The target, a DUF4833 domain-containing protein: MIKFIFKSVLLLSFGLLSTGLRVAPEDKILFSIGRSKDANEIYYSLNLDKYNRLNAENPIQVYWIKRTRKSKIVPLTWIQQKFAYGIVYLSKSENYAKFRLAAYDKRVFELKKNKNNEFRVFTMSNNVEVEVDRVFIYITGGTFWIPKIPKVELYATLSRTDKKIKETIIP

The starting design, a 69-residue minibinder: EEPFDAGDLTAETLRRVLLELDPDESPDSPEELVEFFRKHGAKLPDDAEVRVFDKNGRAEPEFYYKDDQ

This is the structural model for those sequences.
Amino acid sequence: MIKFIFKSVLLLSFGLLSTGLRVAPEDKILFSIGRSKDANEIYYSLNLDKYNRLNAENPIQVYWIKRTRKSKIVPLTWIQQKFAYGIVYLSKSENYAKFRLAAYDKRVFELKKNKNNEFRVFTMSNNVEVEVDRVFIYITGGTFWIPKIPKVELYATLSRTDKKIKETIIP
Amino acid sequence: EEPFDAGDLTAETLRRVLLELDPDESPDSPEELVEFFRKHGAKLPDDAEVRVFDKNGRAEPEFYYKDDQ
């Protein structure tokens, strides 16, 4: 079962924490990231303990939904976690987190309760606070090592009015 | 696609490639990352290894070979 005992122990610990233990129900999903390449998505979900508190060491669980004939939950690989879709925490607790995405350090996100006492992910869009619903990455052209990303779309809800908005980001 | 040196394998290059890759195509260990680089045209010595370090909150790759420290 374990292919590399010494290195598999470290990798297995991360894999077990990310892969199978916590498939979040729909109401625990914070937001997702899609790409123009295919229908696969990355889900960001609340990581709650059995008392419905945030896991203070890792408040957000991140995993793939592979959209083949039958949708399938797949963990991030170690390197995707470090360089792409993983989370870099700036601060975290049982009721709050501040973080960046590994692939994009120019935007800060906050995990906190909204006006309805629900945990949501917040960021600033054009100097206005919004709740993040989805991110979509356009990937087109380029070469294998230099893929072209002409834009990223942020789909969000204005915190004050509950209106849906879209921000186009040129990375 | 032309081969390129380890110096061209920056954190930014990895971020862009890894955003595109399917999880089944992505390396999942430092050893697999070295083989991934070679598979896609990087010229690395036979004894090359890569280590990933967190610097200022972001991951950075570093290449080592010949028991180089």
């Amino acid at each position: 079962m374990i292919k590399f005992i010494f290195k598999s122990v470290l990798l297995l610990s991360f894999g077990l924490l990310s892969t199978g233990l916590r498939v979040a129900p729909e109401d625990k999903i914070l937001f997702s990231i899609g790409r123009s390449k295919d229908a696969n998505e990355i889900y960001y979900s609340l990581n709650l303990d059995k008392y419905n508190r945030l896991n203070a060491e890792n408040p957000i669980q991140v995993y793939w939904i592979k959209r083949t004939r039958k949708s399938k939950i797949v963990p991030l690989t170690w390197i995707q976690q470090k360089f792409a879709y993983g989370i870099v925490y700036l601060s975290k607790s049982e009721n709050y987190a501040k973080f960046r995405l590994a692939a994009y350090d120019k935007r800060v996100f906050e995990l906190k309760k909204n006006k309805n006492n629900e945990f949501r992910v917040f960021t600033m869009s054009n100097n206005v606070e919004v709740e993040v619903d989805r991110v979509f990455i356009y990937i087109t052209g380029g070469t294998f090592w230099i893929p072209k990303i002409p834009k990223v779309e942020l789909y969000a809800t204005l915190s004050r009015t509950d209106k849906k908005i879209k921000e186009t980001i040129i990375p | 696609e032309e081969p390129f040196d380890a110096g061209d394998l920056t954190a930014e290059t990895l971020r862009r490639v890894l955003l595109e890759l399917d999880p089944d195509e992505s390396p999942d260990s430092p050893e697999e990352l070295v083989e991934f680089f070679r598979k896609h045209g990087a010229k690395l010595p036979d004894d090359a290894e890569v280590r990933v370090f967190d610097k200022n909150g972001r991951a950075e790759p570093e290449f080592y070979y010949k028991d180089d420290q």

The site on the target combined a helical stretch bearing Trp78, Ile79 and Phe83, a loop bearing Phe144 and Trp145, and charged residues including Arg35, Lys66, Lys82 and Asp105. The binder met it with two helices, their adjoining loops and two strands. All structures and binding outcomes described here were computed, and none was measured.

For the first mutant, Leu21Glu, the model predicted impaired binding. In the loop between the binder's helices, position 21 traded a backbone hydrogen bond to target Gln80 for one to target Arg35. Binder Glu25 lost its salt bridge with target Lys37, and binder Phe36 left target Trp145. Another negative charge may have unsettled this already acidic loop.

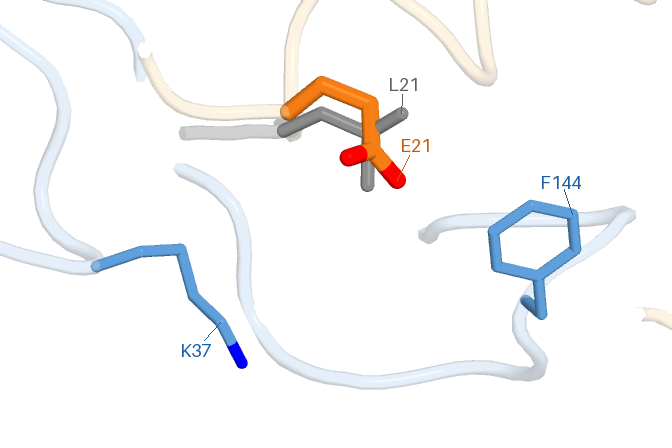
Binder Leu21Glu with target Lys37 and Phe144, showing the old side chain in gray, the new one in orange and target residues in blue. The close-ups each come from a single predicted structure, whose polar contacts are dashed; a bond that most other predictions lack is treated as absent in the text.

The predicted grip of the Phe4Ile mutant tightened, and it replaced the starting design as the incumbent, the best design so far. Both side chains at this position in the binder's N-terminal loop lay against target Trp145, while binder Ala11 lost contact with target Phe83. The smaller, branched side chain may have fitted the indole ring better, although the contacts did not explain the gain.

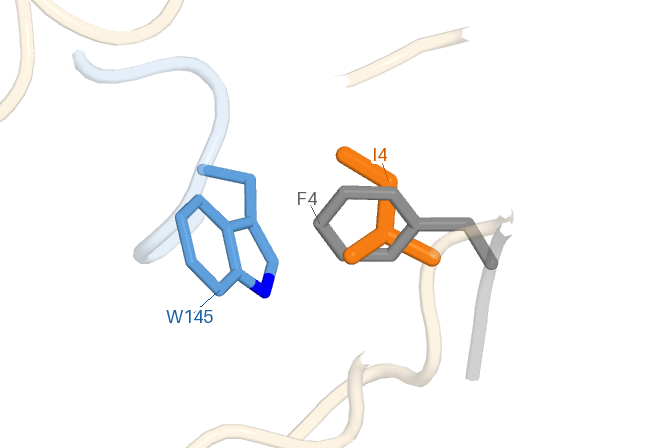
Binder Phe4Ile with target Trp145.

The computed consequence of Arg15Leu, Arg16Phe and Pro23Tyr was greatly weakened binding, and the mutant could not be placed reliably. In the incumbent's first helix, Arg15 had rested against target Phe83 and Ala103, and Arg16 against target Pro147. In the following loop, binder Pro23 had touched target Trp64 and Val74. With all three altered, the loss could not be assigned to any one.

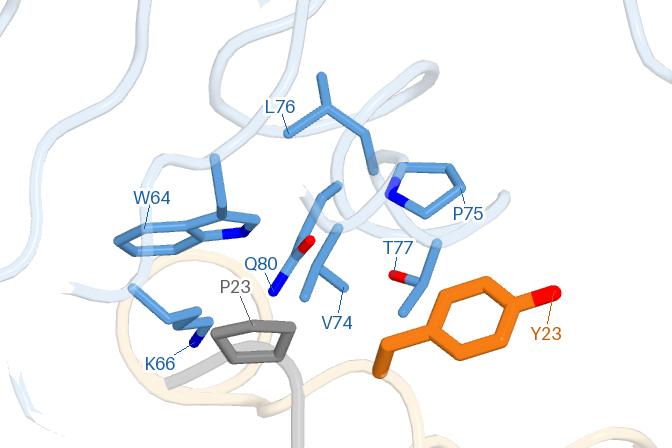
Binder Pro23Tyr with target Trp64, Lys66, Val74 and neighboring residues.

Predicted affinity following Thr13Val and Pro61Leu turned out higher, and both changes were carried forward. Binder position 13, in the first helix, still met target Trp145, and position 61, in the second strand, still met target Phe83. More hydrophobic side chains plausibly suited these aromatic partners, though neither change was tested alone. Among other shifts, binder Ala11 regained target Phe83, and binder Arg15 gained a hydrogen bond to the backbone of target Ala102.

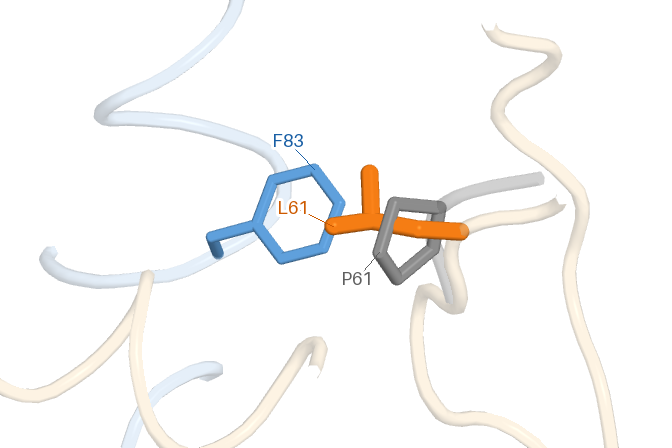
Binder Pro61Leu with target Phe83.

Model output for Ile4Phe with Asp28Asn indicated impaired binding. Binder Phe4 still touched target Trp145, and binder Asn28 kept the aspartate's contact with target Thr77 and its hydrogen bond to the backbone of target Trp78. Binder Arg15, however, lost its bond to target Ala102. Undoing the earlier gain at position 4 may have been enough, leaving the effect of Asn28 unresolved.

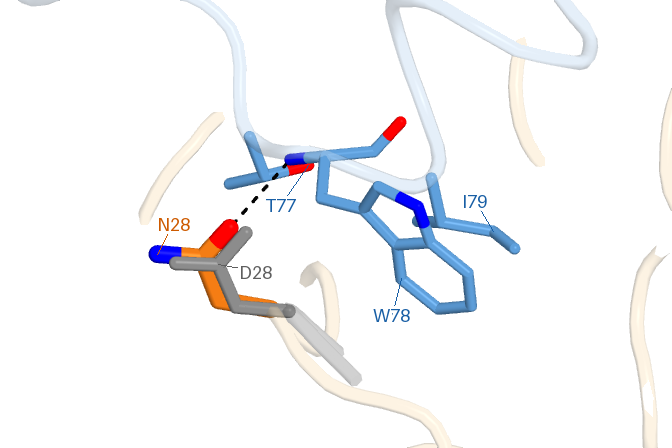
Binder Asp28Asn with target Thr77, Trp78 and Ile79.

With Leu18Met and Leu19Asp, the modelled grip loosened sharply, and no dependable binding arrangement emerged. In the binder's first helix, Leu18 had contacted target Ile79 and Phe83, while Leu19 had lain against target Tyr85 and hydrogen-bonded through its backbone to target Arg35 and Tyr85. Burying a carboxylate in these largely nonpolar surroundings was probably costly, but the methionine could also have contributed.

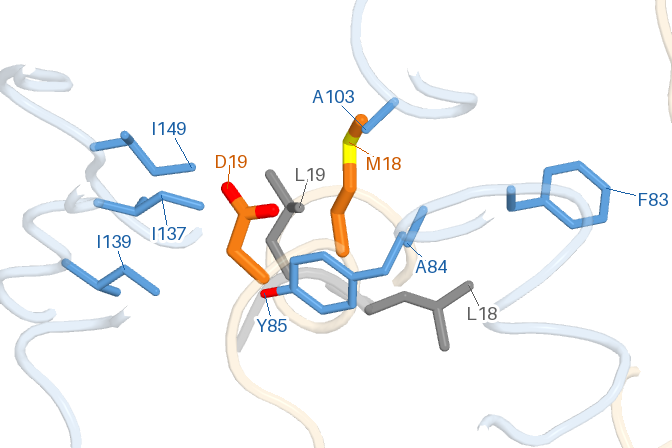
Binder Leu19Asp and Leu18Met, overlaid on the earlier design's pose, with target Phe83, Ala84, Tyr85, Ala103 and nearby isoleucines.

The expected consequence of Pro27Asn was weakened binding. This binder loop position stayed against target Ile79 but exchanged a backbone hydrogen bond to target Thr77 for one to the backbone of target Trp78. Despite new nonpolar contacts elsewhere, binder Arg15 lost its bond to target Ala102, and binder Arg16 and Ser26 lost contact with target Pro147 and Gln80, respectively. Proline's rigid ring may have held the loop in a favorable shape.

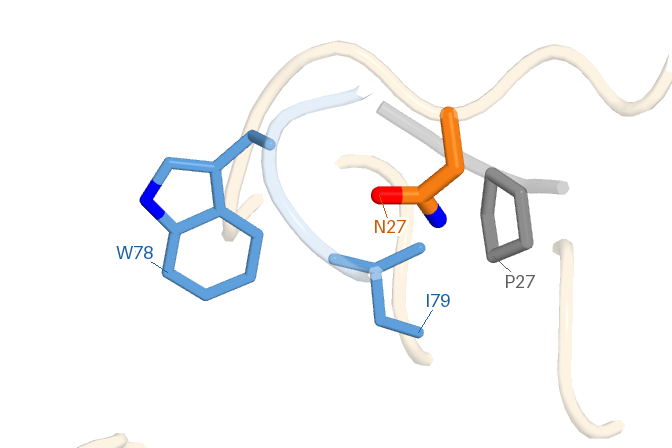
Binder Pro27Asn with target Trp78 and Ile79.

Computed affinity following Asp28Leu and Arg58Gln was far lower, and the binder's placement became uncertain. Binder Asp28 had hydrogen-bonded to the backbone of target Trp78, which a leucine side chain cannot do. Binder Arg58, in the second strand, had bonded to the backbone of target Ala102 and Ala103 and formed a salt bridge with target Asp105, a pairing unavailable to neutral glutamine. Either loss could have mattered.

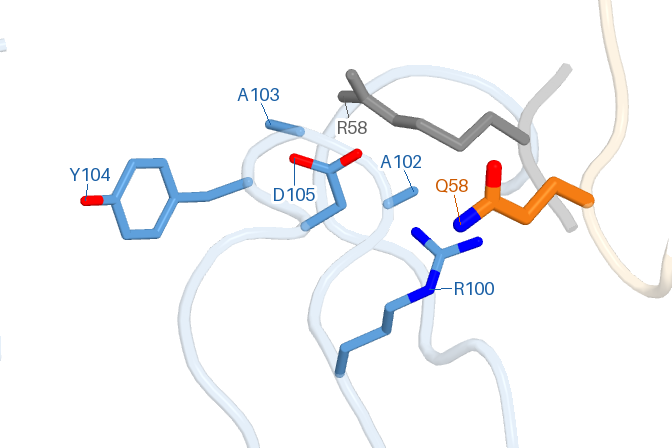
Binder Arg58Gln, overlaid on the earlier design's pose, with target Arg100, Ala102, Ala103, Tyr104 and Asp105.

For Asp24Glu with Pro30Lys, the model returned essentially unaltered binding, and the incumbent stood. Binder Glu24 preserved the salt bridge with target Lys66, and binder Lys30, in the second helix, touched target Trp78 as proline had. New polar contacts, including those from binder Asp22 to target Arg35 and Asn40, brought no evident benefit.

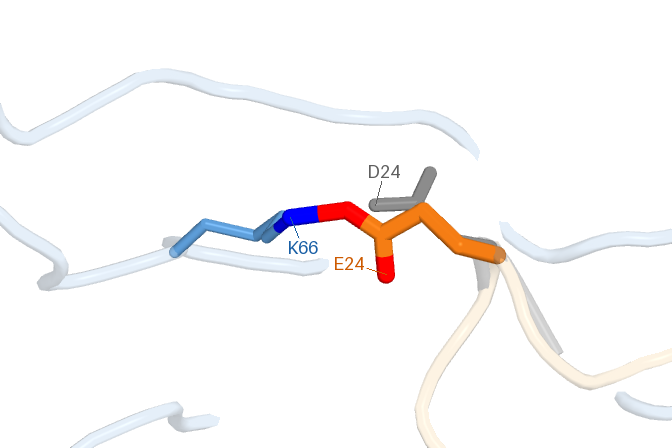
Binder Asp24Glu with target Lys66.

The predicted grip of the mutant combining Asp22Glu, Asp24Glu and Arg58Gly loosened. Both binder glutamates paired with target Lys66, although position 22 remained near the like charge of target Asp38. Binder Gly58 only grazed target Arg100, giving up the arginine's salt bridge with target Asp105 and its bonds to the target backbone. That loss seemed the likeliest cause, but it was not isolated.

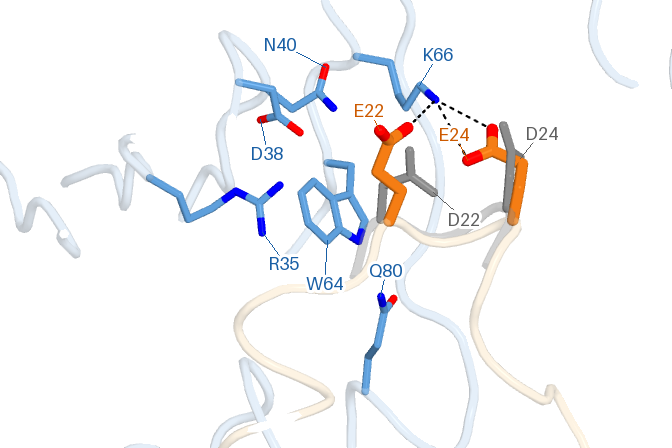
Binder Asp22Glu and Asp24Glu with target Arg35, Asp38, Asn40, Trp64, Lys66 and Gln80.

Leu19Ile left predicted binding about the same and was not retained. The binder's backbone hydrogen bonds to target Arg35 and Tyr85 persisted, while the side chain's contacts moved from target Tyr85 to target Ala103, Ile137 and Ile149. This hydrophobic patch apparently accepted either isomer.

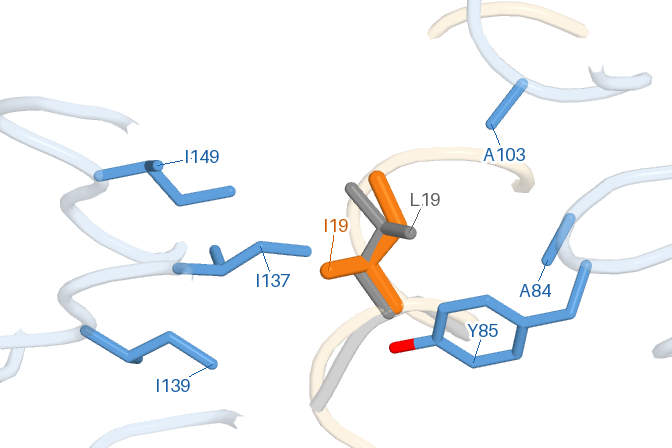
Binder Leu19Ile with target Ala84, Tyr85, Ala103, Ile137, Ile139 and Ile149.

Modelled affinity following Pro23Asp, Ser29Asp and His40Asn turned out roughly unchanged, so the incumbent remained. Binder Asp23 formed a salt bridge with target Lys66 as binder Asp24 lost its own, possibly an even exchange. Binder position 29 still only brushed target Trp78 and Ile79. In the second helix, binder Asn40 maintained the histidine's contacts with target Phe144 and Trp145.

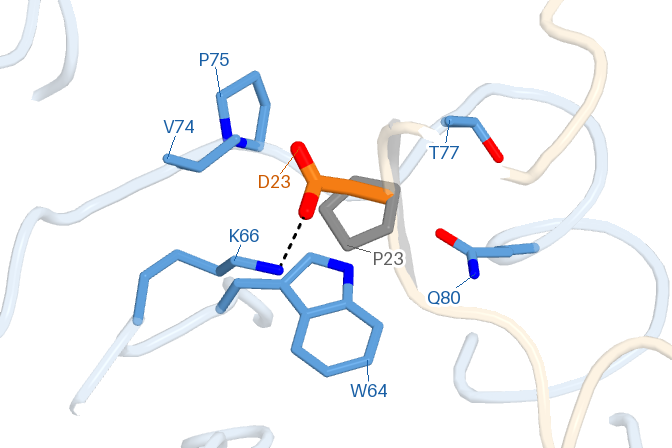
Binder Pro23Asp with target Trp64, Lys66, Val74 and neighboring residues.

The model's output for Pro27Gln was impaired binding. The glutamine stayed against target Ile79 but lacked the backbone hydrogen bond to target Thr77. Binder Arg15, Arg16 and Ser26 lost the same contacts as with Pro27Asn, supporting the inference that proline positioned more of the interface than its immediate surroundings.

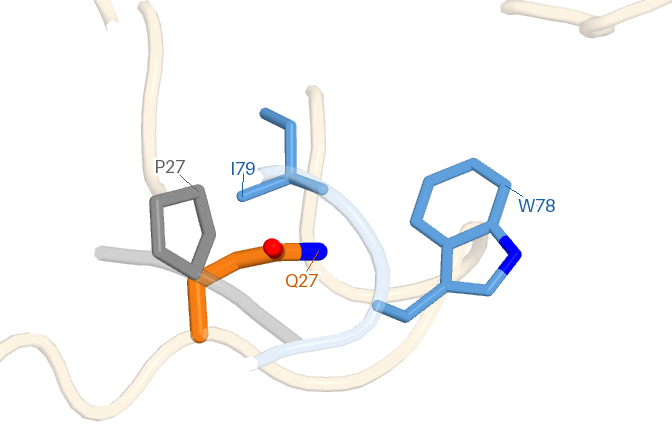
Binder Pro27Gln with target Trp78 and Ile79.

The computed grip of the Arg15Glu and Pro27Ser mutant loosened greatly, leaving no trustworthy model of the complex. The first change reversed the charge of a binder side chain that had lain along target Phe83 and Ala103 and donated a hydrogen bond to target Ala102. The second removed a proline that had already proved sensitive to replacement. Their shares could not be separated.

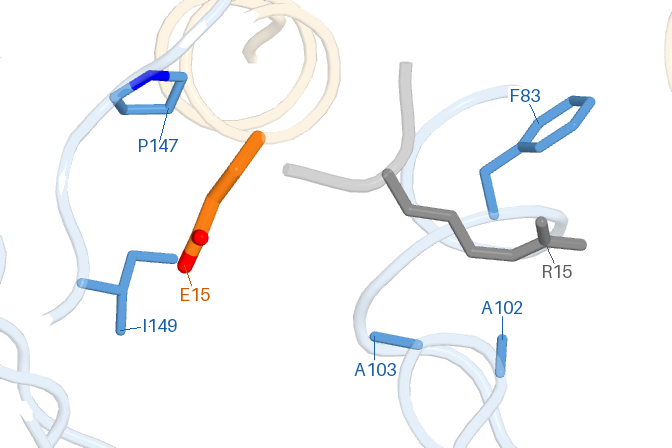
Binder Arg15Glu, overlaid on the earlier design's pose, with target Phe83, Ala102, Ala103, Pro147 and Ile149.

The predicted consequence of Glu20Gln, Glu49Ser and Glu60Asp was strengthened binding, and this mutant became the incumbent. At the end of the binder's first helix, position 20 gave up backbone hydrogen bonds to target Arg35 and Lys37, kept target Ile139, reached target Pro147 and bonded to the backbone of target Phe144. Binder position 49 had no steady target contact before or after, and position 60 merely skimmed target Phe83. Because an amide can donate a hydrogen bond where a carboxylate cannot, Gln20 offered a plausible explanation, but no mutant tested it alone.

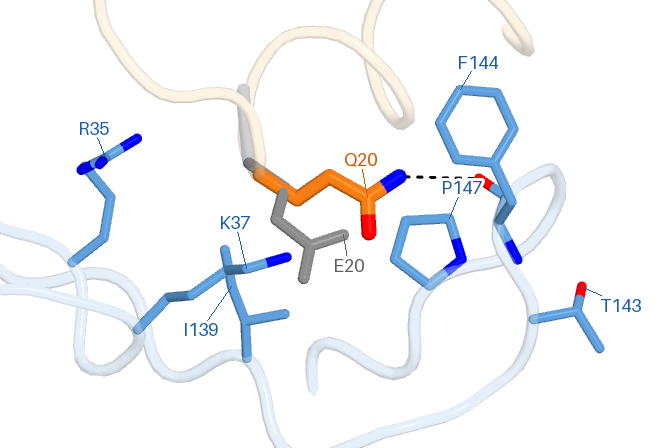
Binder Glu20Gln with target Arg35, Lys37, Ile139, Thr143, Phe144 and Pro147.

Expected affinity following Ser49Gln was about the same, and serine was kept. Neither residue at this position in the binder's first strand engaged the target consistently. Binder Leu18 recovered a contact with target Phe83 that had lapsed in the previous mutant, without apparent effect.

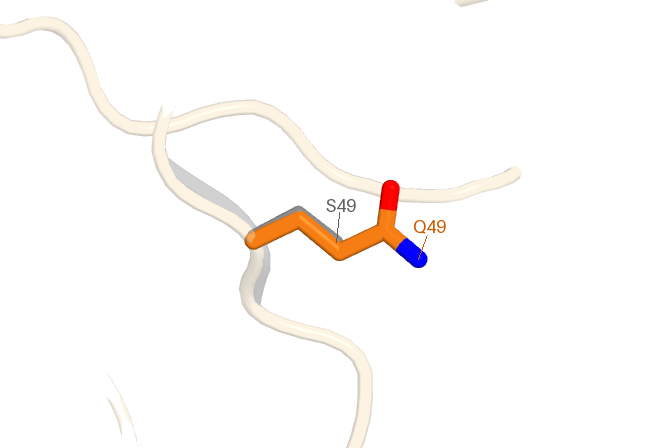
Binder Ser49Gln, with no target residue close enough to be drawn.

For Arg15Tyr, the model indicated impaired binding. The tyrosine lay against target Phe83, Ala102 and Ala103 but did not reproduce the hydrogen bonds that the incumbent's arginine made to the backbone of target Phe83 and Ala102. Binder Arg58 also lost its bond to target Ala102. Nonpolar contact alone appeared insufficient here.

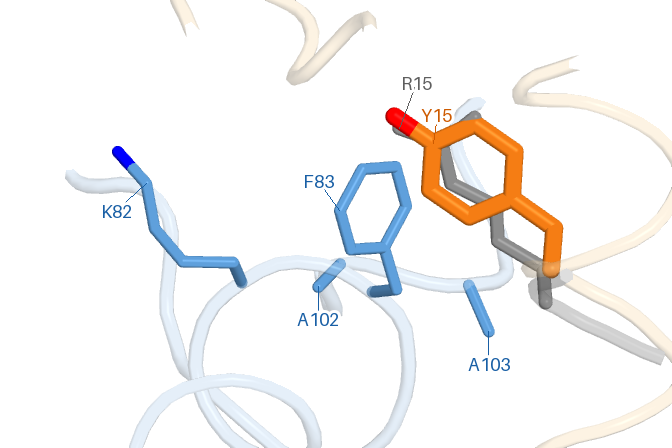
Binder Arg15Tyr with target Lys82, Phe83, Ala102 and Ala103.

With Leu18Ile and Val52Met, the predicted grip loosened sharply. Binder Ile18 kept target Ile79 and Ala84 and added target Gln80, while binder Met52, in the first strand, kept target Trp78 and Phe83 and added target Lys82. However, binder Asp54 lost its salt bridge with that lysine, and binder Arg15 lost its bond to the backbone of target Phe83. Altered branching or added length may have crowded the target helix, although the contacts only partly explained so large a drop.

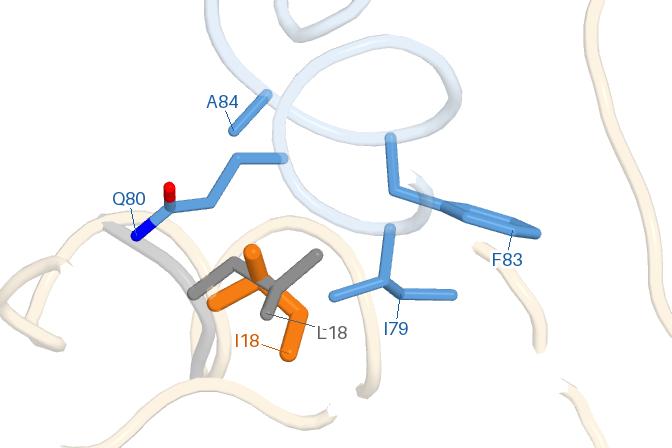
Binder Leu18Ile with target Ile79, Gln80, Phe83 and Ala84.

Computed affinity following Arg16Val and Leu18Lys turned out far lower, and the binder found no reliable position. Binder Arg16 had contacted target Pro147, and binder Leu18 had contacted target Ile79 and Ala84. Lysine would have brought a charge to a nonpolar surface, and valine generally suits helices less well than arginine, so both changes could have contributed.

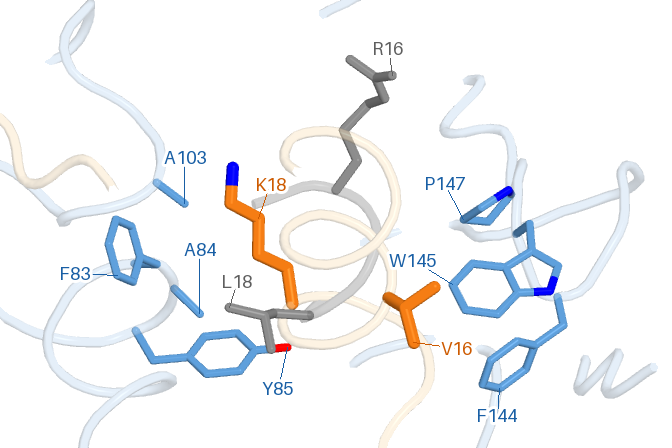
Binder Leu18Lys and Arg16Val with target Phe83, Ala84, Tyr85, Ala103, Phe144, Trp145 and Pro147.

The best design overall carried Phe4Ile, Thr13Val, Glu20Gln, Glu49Ser, Glu60Asp and Pro61Leu. It was predicted to bind far better than the starting design, and its interface was modelled with confidence.

The final sequence: EEPIDAGDLTAEVLRRVLLQLDPDESPDSPEELVEFFRKHGAKLPDDASVRVFDKNGRADLEFYYKDDQ

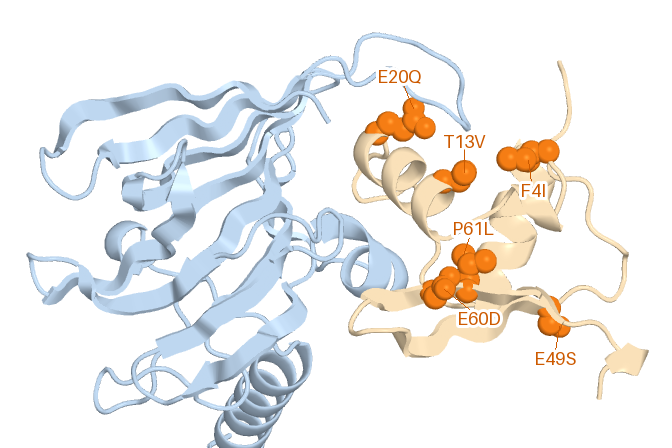
The final complex, with the target in pale blue, the binder in pale orange and side chains that differ from the start as orange spheres.

Taken together, the predictions favored hydrophobic coverage of two aromatic patches on the target. Binder Ile4, Leu9, Val17, Phe36 and Phe37 gathered around target Phe144 and Trp145, while binder Leu14, Leu18, Leu19, Val52 and Leu61 covered the target's helical stretch from Trp78 to Tyr85. Isoleucine was preferred to phenylalanine at binder position 4, Val13 and Leu61 were favored as a pair, and position 19 accepted leucine or isoleucine.

Around these patches, the predictions favored proline at binder position 27 and polar side chains that reached the target backbone: Arg15, Asp28, Arg58 and, as part of a combined change, Gln20. Binder Asp24, Asp54 and Arg58 supplied complementary charges for target Lys66, Lys82 and Asp105, respectively. Binder positions 29, 30, 40 and 49 tolerated the polar replacements tried.

Single changes argued against tyrosine at binder position 15, glutamate at 21 and either amide at 27. Combined changes argued, less specifically, against removing Asp28 or Arg58, placing a charge at 18 or 19, or reshaping Leu18 and Val52 together. Every mutant that replaced binder Leu18 was predicted to bind far worse, although each also carried a second change.